# Designing a minibinder against phycocyanin operon protein Z

The binder covered a largely helical face of the uncharacterized phycocyanin operon protein Z from *Pseudanabaena tenuis*. This surface has a nonpolar middle, with basic side chains on one flank and a tyrosine among acidic side chains on the other.

Target sequence: MSIETFFQQLKHPNPNVRNQGMWGIADNYDAEVINRLMALLDEEDTTYRRAAVKTLGAIGHASVTPLVAALLNSDNMTVRSSAAKALAQVVICHPDEPLSEEGVQGLKAALQDPNPVVNIASVMAMGEIGAPVVHLLIEALQTTENPALAVSLVNAIASTGDSRGIDVLQAIINDEAADSYVRETATSAISRLEMVAGFKRN

Starting binder, 64 residues: LEELRRRFEDDSRFGFFFRRWLEERRRYRRSGSPESARRFRAITEFLRILYQVKFGEPIDDLDV

This is the structural model for those sequences.
Amino acid sequence: MSIETFFQQLKHPNPNVRNQGMWGIADNYDAEVINRLMALLDEEDTTYRRAAVKTLGAIGHASVTPLVAALLNSDNMTVRSSAAKALAQVVICHPDEPLSEEGVQGLKAALQDPNPVVNIASVMAMGEIGAPVVHLLIEALQTTENPALAVSLVNAIASTGDSRGIDVLQAIINDEAADSYVRETATSAISRLEMVAGFKRN
Amino acid sequence: LEELRRRFEDDSRFGFFFRRWLEERRRYRRSGSPESARRFRAITEFLRILYQVKFGEPIDDLDV
């Protein structure tokens, strides 16, 4: 099959066909293919845009440098949020290869993005990455004054399953000056984190 | 509303926030207090952000 056939498959309404196109591209890419996928990060067709995001993830670590550049430098919030999601997909598709320092630092910087869709997407991407970035999530939670971001950070820390999050969540639960919704979220999240962390110790 | 519920329930984290939104909406509709209005408005805005993050498009049919 040609590269053009694989790109047509990414638009297909059947997810199995889109998945075939995704892996066809991931097995047959070059720099021009990566650039073409990067140009789809603001595609109006949501199905096609999301398929391009997943395909950049399936390509893997070759996508990281252009994704970080888009995350930090694009003036288009859809491009920035799509880039954060694609960085998570790189890790999901390649679990045996840790995300590069460039990728981690890009997501860390994007936590400060002024757009709440982008900064929350970046938090969620770091939650998907998991234990390697839990210290960055904890640091961000301890310094933020934004309750919506704090709620997202609490849930991302719980998603990592890493026991390093337990102390910070307990501190929030016990802080009577903290936002009541943030405290409620931390209460719910700490039970989930302790359960997952218990499984990982075994 | 049922289609929206289905899209949120697909992911347990998102389903959790959708159920919290329903509870806050019920509290606000029941009491009408300024505090319940502030809580409901805050979680509604958070739900709109989460939807846009997950689905890449703004939420159109949220009945507040």
């Amino acid at each position: 099959m040609s590269i053009e056939t694989f790109f047509q498959q990414l638009k297909h309404p059947n997810p199995n066909v889109r998945n075939q196109g995704m892996w066809g591209i991931a097995d047959n890419y070059d720099a021009e293919v990566i650039n073409r996928l990067m140009a789809l990060l603001d595609e109006e067709d949501t199905t096609y845009r999301r398929a391009a995001v997943k395909t950049l993830g399936a390509i893997g670590h070759a996508s990281v440098t252009p994704l970080v550049a888009a995350l930090l430098n694009s003036d288009n919030m859809t491009v920035r949020s799509s880039a954060a999601k694609a960085l998570a997909q790189v890790v999901i598709c390649h679990p045996d290869e840790p995300l590069s320092e460039e990728g981690v630092q890009g997501l860390k910087a994007a936590l400060q993005d002024p757009n709440p869709v982008v900064n929350i997407a970046s938090v969620m991407a770091m939650g998907e990455i998991g234990a390697p970035v839990v210290h960055l999530l904890i640091e961000a939670l301890q310094t933020t004054e934004n309750p919506a971001l704090a709620v997202s950070l609490v849930n991302a820390i719980a998603s990592t399953g890493d026991s390093r999050g337990i102390d910070v969540l307990q501190a929030i639960i016990n802080d009577e000056a903290a936002d009541s919704y943030v405290r409620e979220t931390a209460t719910s999240a700490i039970s989930r984190l302790e359960m997952v962390a218990g499984f990982k110790r075994n | 509303l049922e289609e929206l519920r289905r899209r949120f329930e697909d992911d347990s984290r998102f389903g959790f926030f959708f159920r919290r939104w329903l509870e806050e909406r019920r509290r606000y509709r029941r009491s009408g207090s300024p505090e319940s209005a502030r809580r409901f408005r805050a979680i509604t805005e958070f739900l709109r952000i989460l939807y846009q993050v997950k689905f890449g498009e703004p939420i159109d049919d949220l009945d507040v």

All structures and binding outcomes described here were computed by a predictive model, and none was measured. Each variant was made from, and compared with, the best design so far, called the reference. The first reference was the starting binder, which could not be placed reliably on the target.

## 1. Arg13 to Ser, Phe16 to Tyr, Gln52 to Ser

This variant scored below the reference and was dropped. Neither design had a dependable binding position, so contacts could not explain the difference.

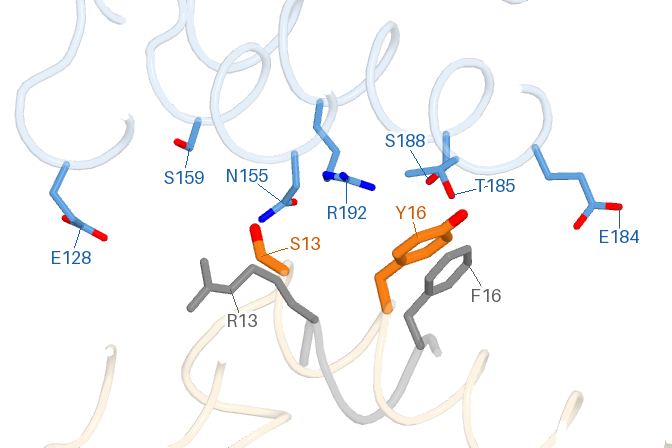
Phe16 to Tyr and Arg13 to Ser near target Glu128, Asn155 and Arg192, with old side chains gray, new ones orange and target residues blue. Here and below, any dashes link polar atoms that lie close in one sampled model; the discussion ignores those that don't recur across predictions.

## 2. Ala42 to Leu, Lys54 to Val

Predicted binding was stronger, and this variant became the reference. The binder now had a defined position, with both mutations on its third helix. Leu42 rested against target Pro147, Ala148 and Tyr181, while Val54 grazed target Arg50, Lys85 and Met124.

Leucine offers more nonpolar surface than alanine, and removing a lysine may have eased repulsion from the target's basic flank. Either could have produced the gain.

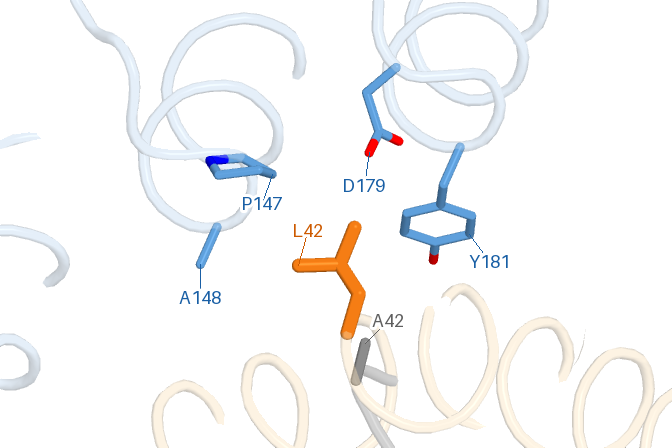
Ala42 to Leu beside target Pro147, Ala148 and Tyr181.

## 3. Arg20 to Ala, Gln52 to Tyr

The pair was expected to hurt binding and was not kept. On the binder's second helix, Ala20 gave up most of the arginine's contact with target Tyr181. Tyr52 still touched target Val117, reached Met77 and hydrogen-bonded to Thr78. Added contacts thus did not guarantee a better design, though the cost could not be assigned to either mutation.

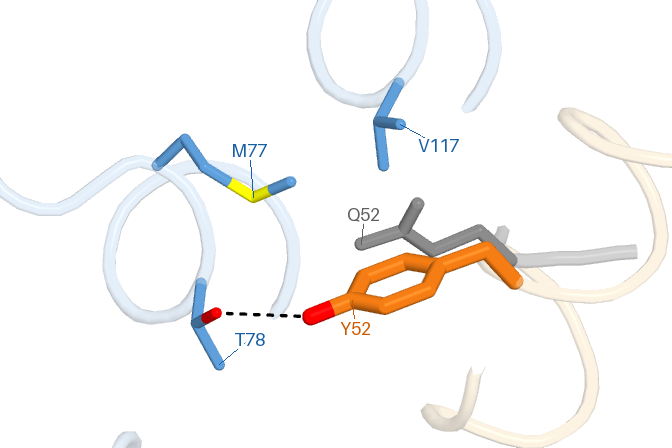
Gln52 to Tyr beside target Met77, Thr78 and Val117.

## 4. Arg20 to His, Leu42 to Tyr, Val53 to Trp

This was a poorer predicted binder, so the reference stood. The variant could no longer be positioned with confidence. In the reference, Val53 nestled among target Val117, Ile120, Ala121 and Met124, and both Arg20 and Leu42 touched target Tyr181. The larger rings at 42 and 53 may not have fitted, but no reliable structure was available to check this.

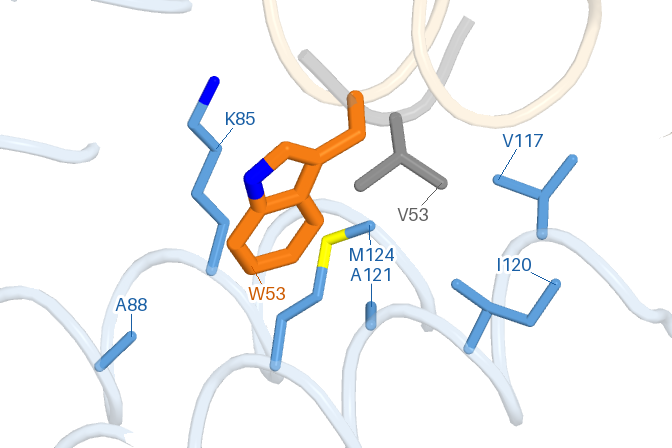
Val53 to Trp among target Lys85, Val117, Ile120, Ala121 and Met124.

## 5. Arg13 to Leu, Arg20 to Thr, Gln52 to Phe

Predicted binding was weaker, and the mutations were discarded. Arg13, on the second helix, had lain against target Met124 and formed a salt bridge with Glu128. Leucine lost the bridge and only skimmed the surface. Thr20 hardly reached target Tyr181, while Phe52 added contact with target Met77.

Elsewhere, binder Phe17 and Phe46 lost contact with target Val151, and Arg38 lost its hydrogen bond to target Ser180. The missing charge pair was one plausible cost among several.

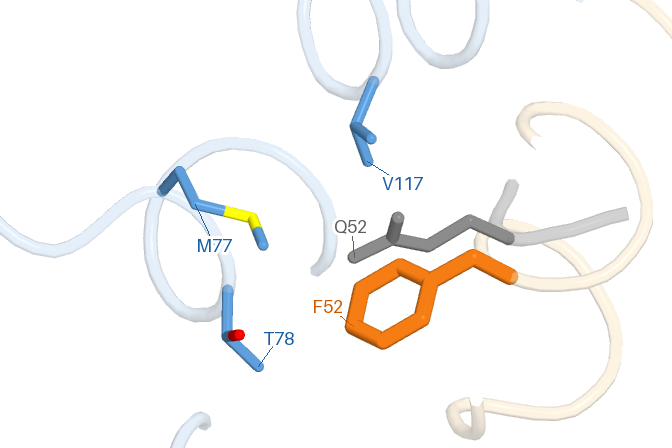
Gln52 to Phe near target Met77, Thr78 and Val117.

## 6. Phe17 to Tyr, Ile43 to Ala, Leu50 to Val

This variant was predicted to bind far better and became the reference. Phe17, on the second helix, had touched target Val151 and Asn155. Tyrosine gave up the first contact but added a hydrogen bond to Asn155, whose amide suits a hydroxyl partner. Neighboring binder Phe16 now met Asn155 too.

On the third helix, the smaller Ala43 and Val50 kept their respective contacts with target Tyr181 and Met124. The new bond, an easier fit from reduced bulk, or both may have been responsible.

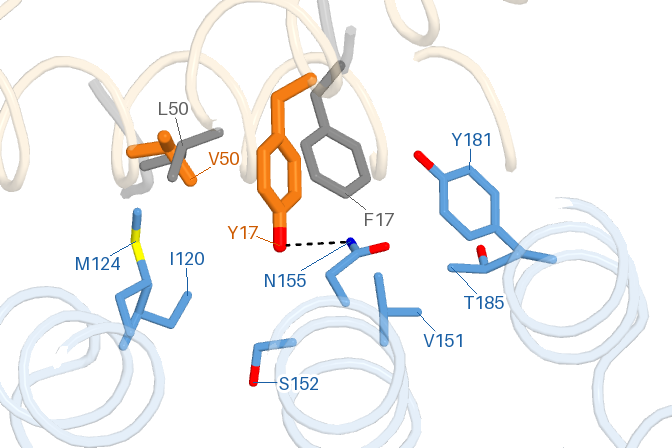
Phe17 to Tyr and Leu50 to Val near target Met124, Val151 and Asn155.

## 7. Ile49 to Leu, Val50 to Tyr, Val53 to Leu

The combination scored below the reference and was set aside. Leu49 retained target Pro116 and Ile120 but lost Val117. Tyr50 stayed on target Met124, and Leu53 added packing against target Lys85 and Ile120. Meanwhile, binder Arg13 and Phe16 lost their packing against target Met124 and Asn155, respectively. Extra bulk on the third helix, perhaps from Tyr50, may have disturbed how the second helix sat.

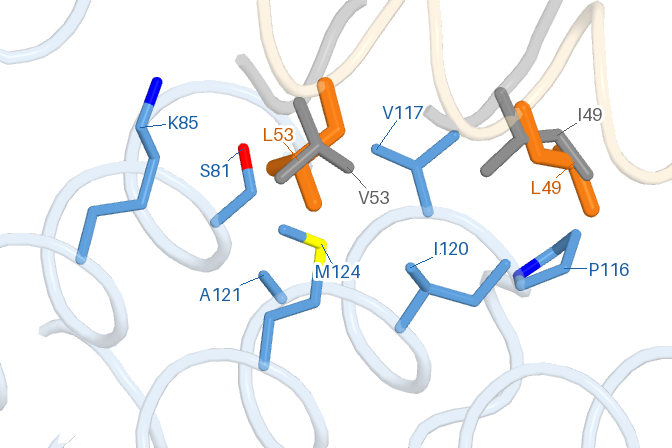
Val53 to Leu and Ile49 to Leu near target Lys85, Pro116, Val117 and Ile120.

## 8. Arg20 to Ala, Phe46 to Leu, Ile49 to Val

Together these mutations were expected to help, and all were carried into a new reference. Ala20 surrendered the arginine's hydrogen bonds to target Thr185 and the backbone of Tyr181. Leu46 kept target Ala148 and Val151 but released Ile120 and Tyr181. Val49 preserved the contacts with target Pro116, Val117 and Ile120.

In return, binder Leu42 gained packing against target Pro147 and Ala148, and the backbone of Val54 hydrogen-bonded to target Arg50. Smaller side chains may have let the third helix settle better. Ala20 had also appeared in the poorer variant 3, a reminder that a group's outcome is no verdict on each member.

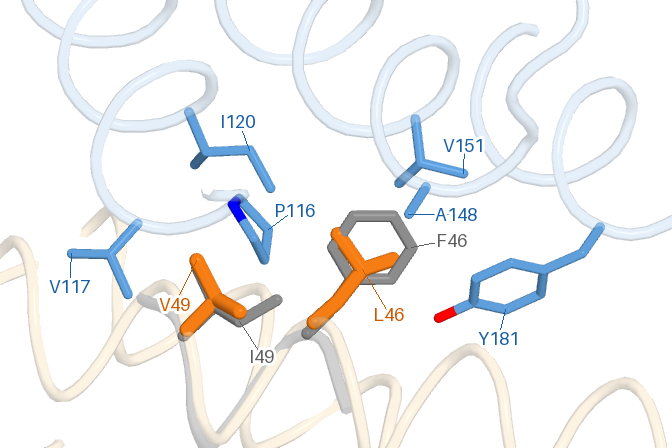
Phe46 to Leu and Ile49 to Val near target Pro116, Ile120, Ala148 and Val151.

## 9. Glu23 to Arg, Ser31 to Thr, Asp61 to Glu

Predicted binding was about the same, and the reference was retained. Arg23 formed a salt bridge with target Glu184, where the original glutamate had no stable partner. Binder positions 31 and 61 made no lasting contact before or after. The bridge may have added little because water competes for exposed charges.

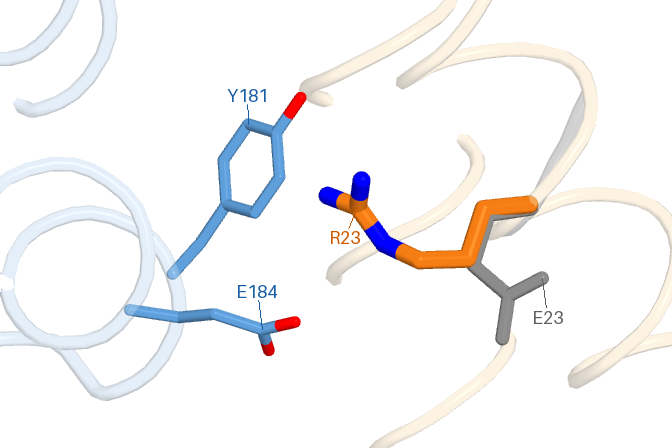
Glu23 to Arg near target Tyr181 and Glu184.

## 10. Asp10 to Glu, Val49 to Thr, Val53 to Ile

This variant scored roughly level with the reference and was not adopted. Position 10, on the binder's first helix, stayed out of the interface. Thr49, similar in shape to valine, kept the same partners, while Ile53 added packing against target Lys85 and Ile120. Both sites appeared to tolerate similarly branched side chains.

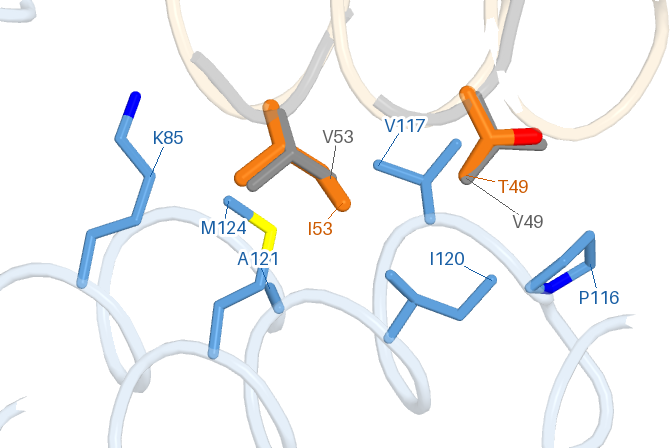
Val53 to Ile and Val49 to Thr near target Lys85, Pro116, Val117 and Ile120.

## 11. Phe16 to Tyr, Phe55 to Thr

These mutations were expected neither to help nor to hurt, and were left behind. Tyr16 kept target Asn155 and Arg192 and added a hydrogen bond to Thr185. Binder position 55 only brushed target Thr46 and Arg50 with either side chain. Other hydrogen bonds appeared, but the one from Val54 to target Arg50 vanished, so gains and losses may have balanced.

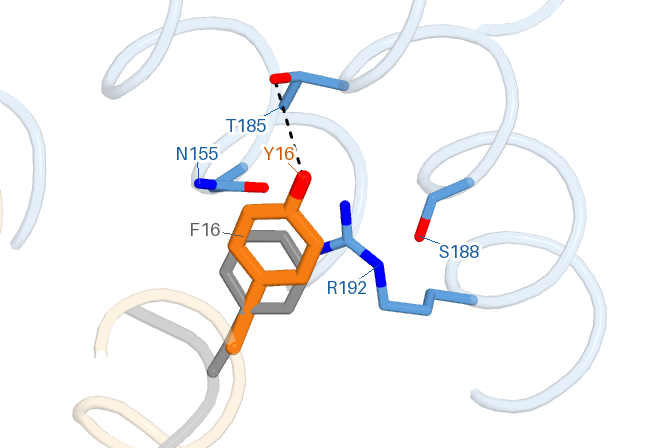
Phe16 to Tyr beside target Asn155, Thr185 and Arg192.

## 12. Ala20 to Phe, Arg38 to Asn, Arg39 to Leu

Predicted binding was far weaker, and the variant was rejected. On the third helix, Arg38 and Arg39 had formed salt bridges with target Asp179 and Glu184, respectively, and both had hydrogen-bonded to Ser180. Asn38 made no lasting contact, and Leu39 scarcely reached target Ser180 and Tyr181.

Phe20 spread across target Tyr181, Glu184, Thr185 and Ser188, but that did not rescue the design. Losing the arginines at this acidic patch was a likely cause, although the new ring could also have interfered.

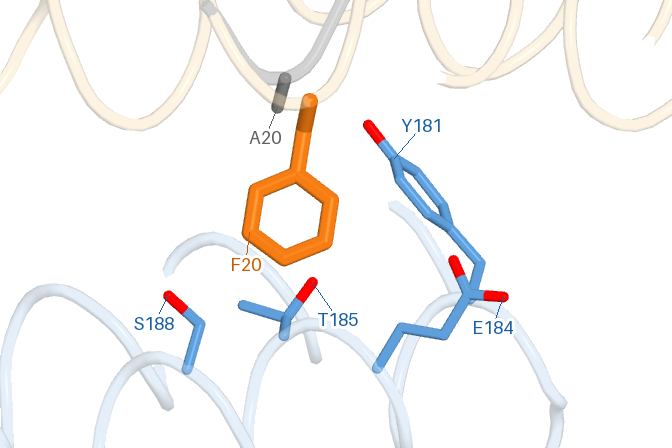
Ala20 to Phe beside target Tyr181, Glu184, Thr185 and Ser188.

## 13. Arg13 to Lys, Thr44 to Val

The result was a comparable predicted binder, and the reference stayed. Lys13 reproduced the arginine's packing against target Met124 and its salt bridge with Glu128, suggesting that either long, positive side chain could serve. Binder position 44 had no steady partner in either form.

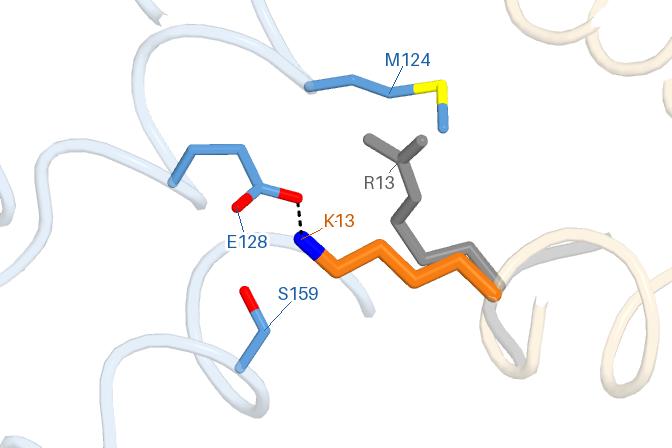
Arg13 to Lys near target Met124, Glu128 and Ser159.

## 14. Glu23 to Arg, Glu45 to His

Predicted binding hardly moved, so neither mutation was kept. Arg23 again paired with target Glu184. On the third helix, His45 leaned on target Pro116, whereas the glutamate had only grazed Ala148. These added contacts brought no evident benefit.

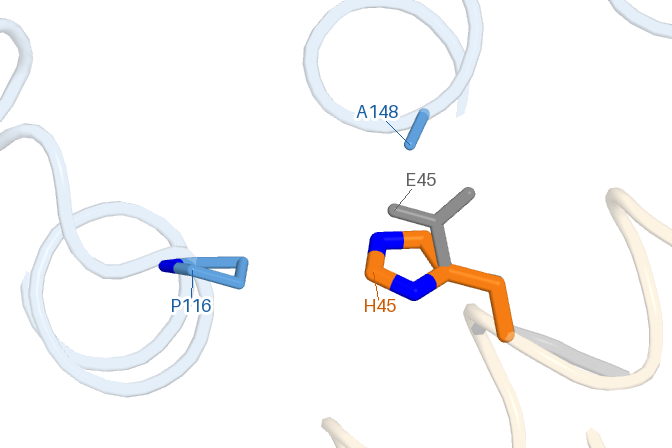
Glu45 to His near target Pro116 and Ala148.

## 15. Arg13 to Lys, Ser31 to Thr, Glu45 to Phe

This variant was predicted to bind about as well as the reference and did not replace it. Lys13 held the bridge to target Glu128 but lost Met124, which binder Phe14 now touched. Thr31 remained outside the interface. Phe45 covered target Pro116 and Ala148, perhaps too peripherally to matter.

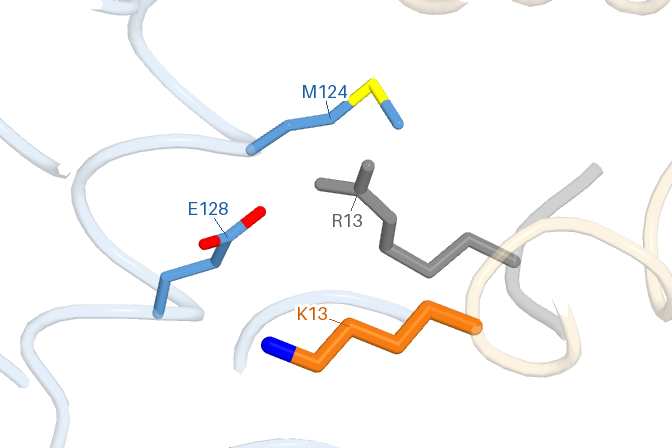
Arg13 to Lys beside target Met124 and Glu128.

## The final design

Variant 8 was the best overall and was predicted to bind far better than the start. It carried Leu42 and Val54 from variant 2, Tyr17, Ala43 and Val50 from variant 6, and its own Ala20, Leu46 and Val49.

Final sequence: LEELRRRFEDDSRFGFYFRAWLEERRRYRRSGSPESARRFRLATELLRVVYQVVFGEPIDDLDV

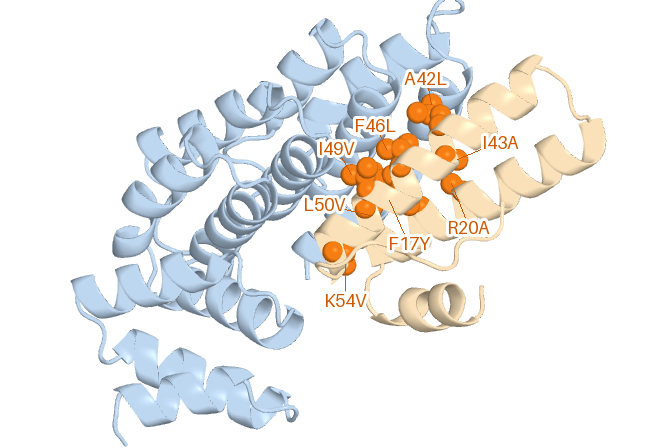
The final complex, with the target pale blue, the binder pale orange and side chains that differ from the start as orange spheres.

## What the predictions favored

The predictions favored small to medium nonpolar side chains along the binder's third helix. Leu42, Ala43 and Leu46 covered the target around Ala148, Val151 and Tyr181, while valines at 49, 50 and 53 covered the patch from Pro116 to Met124. An uncharged Val54 sat by the basic flank.

Around this core, the favored designs had matching polar partners: arginine or lysine at 13 for target Glu128, tyrosine at 17 for target Asn155, and arginines at 38 and 39 for target Asp179, Ser180 and Glu184.

The changes to avoid were removing those positive charges and placing aromatic rings at binder positions 20, 42, 50, 52 or 53, although each was tested only alongside other mutations. Extra contacts from binder positions 23 and 45 brought no clear predicted gain.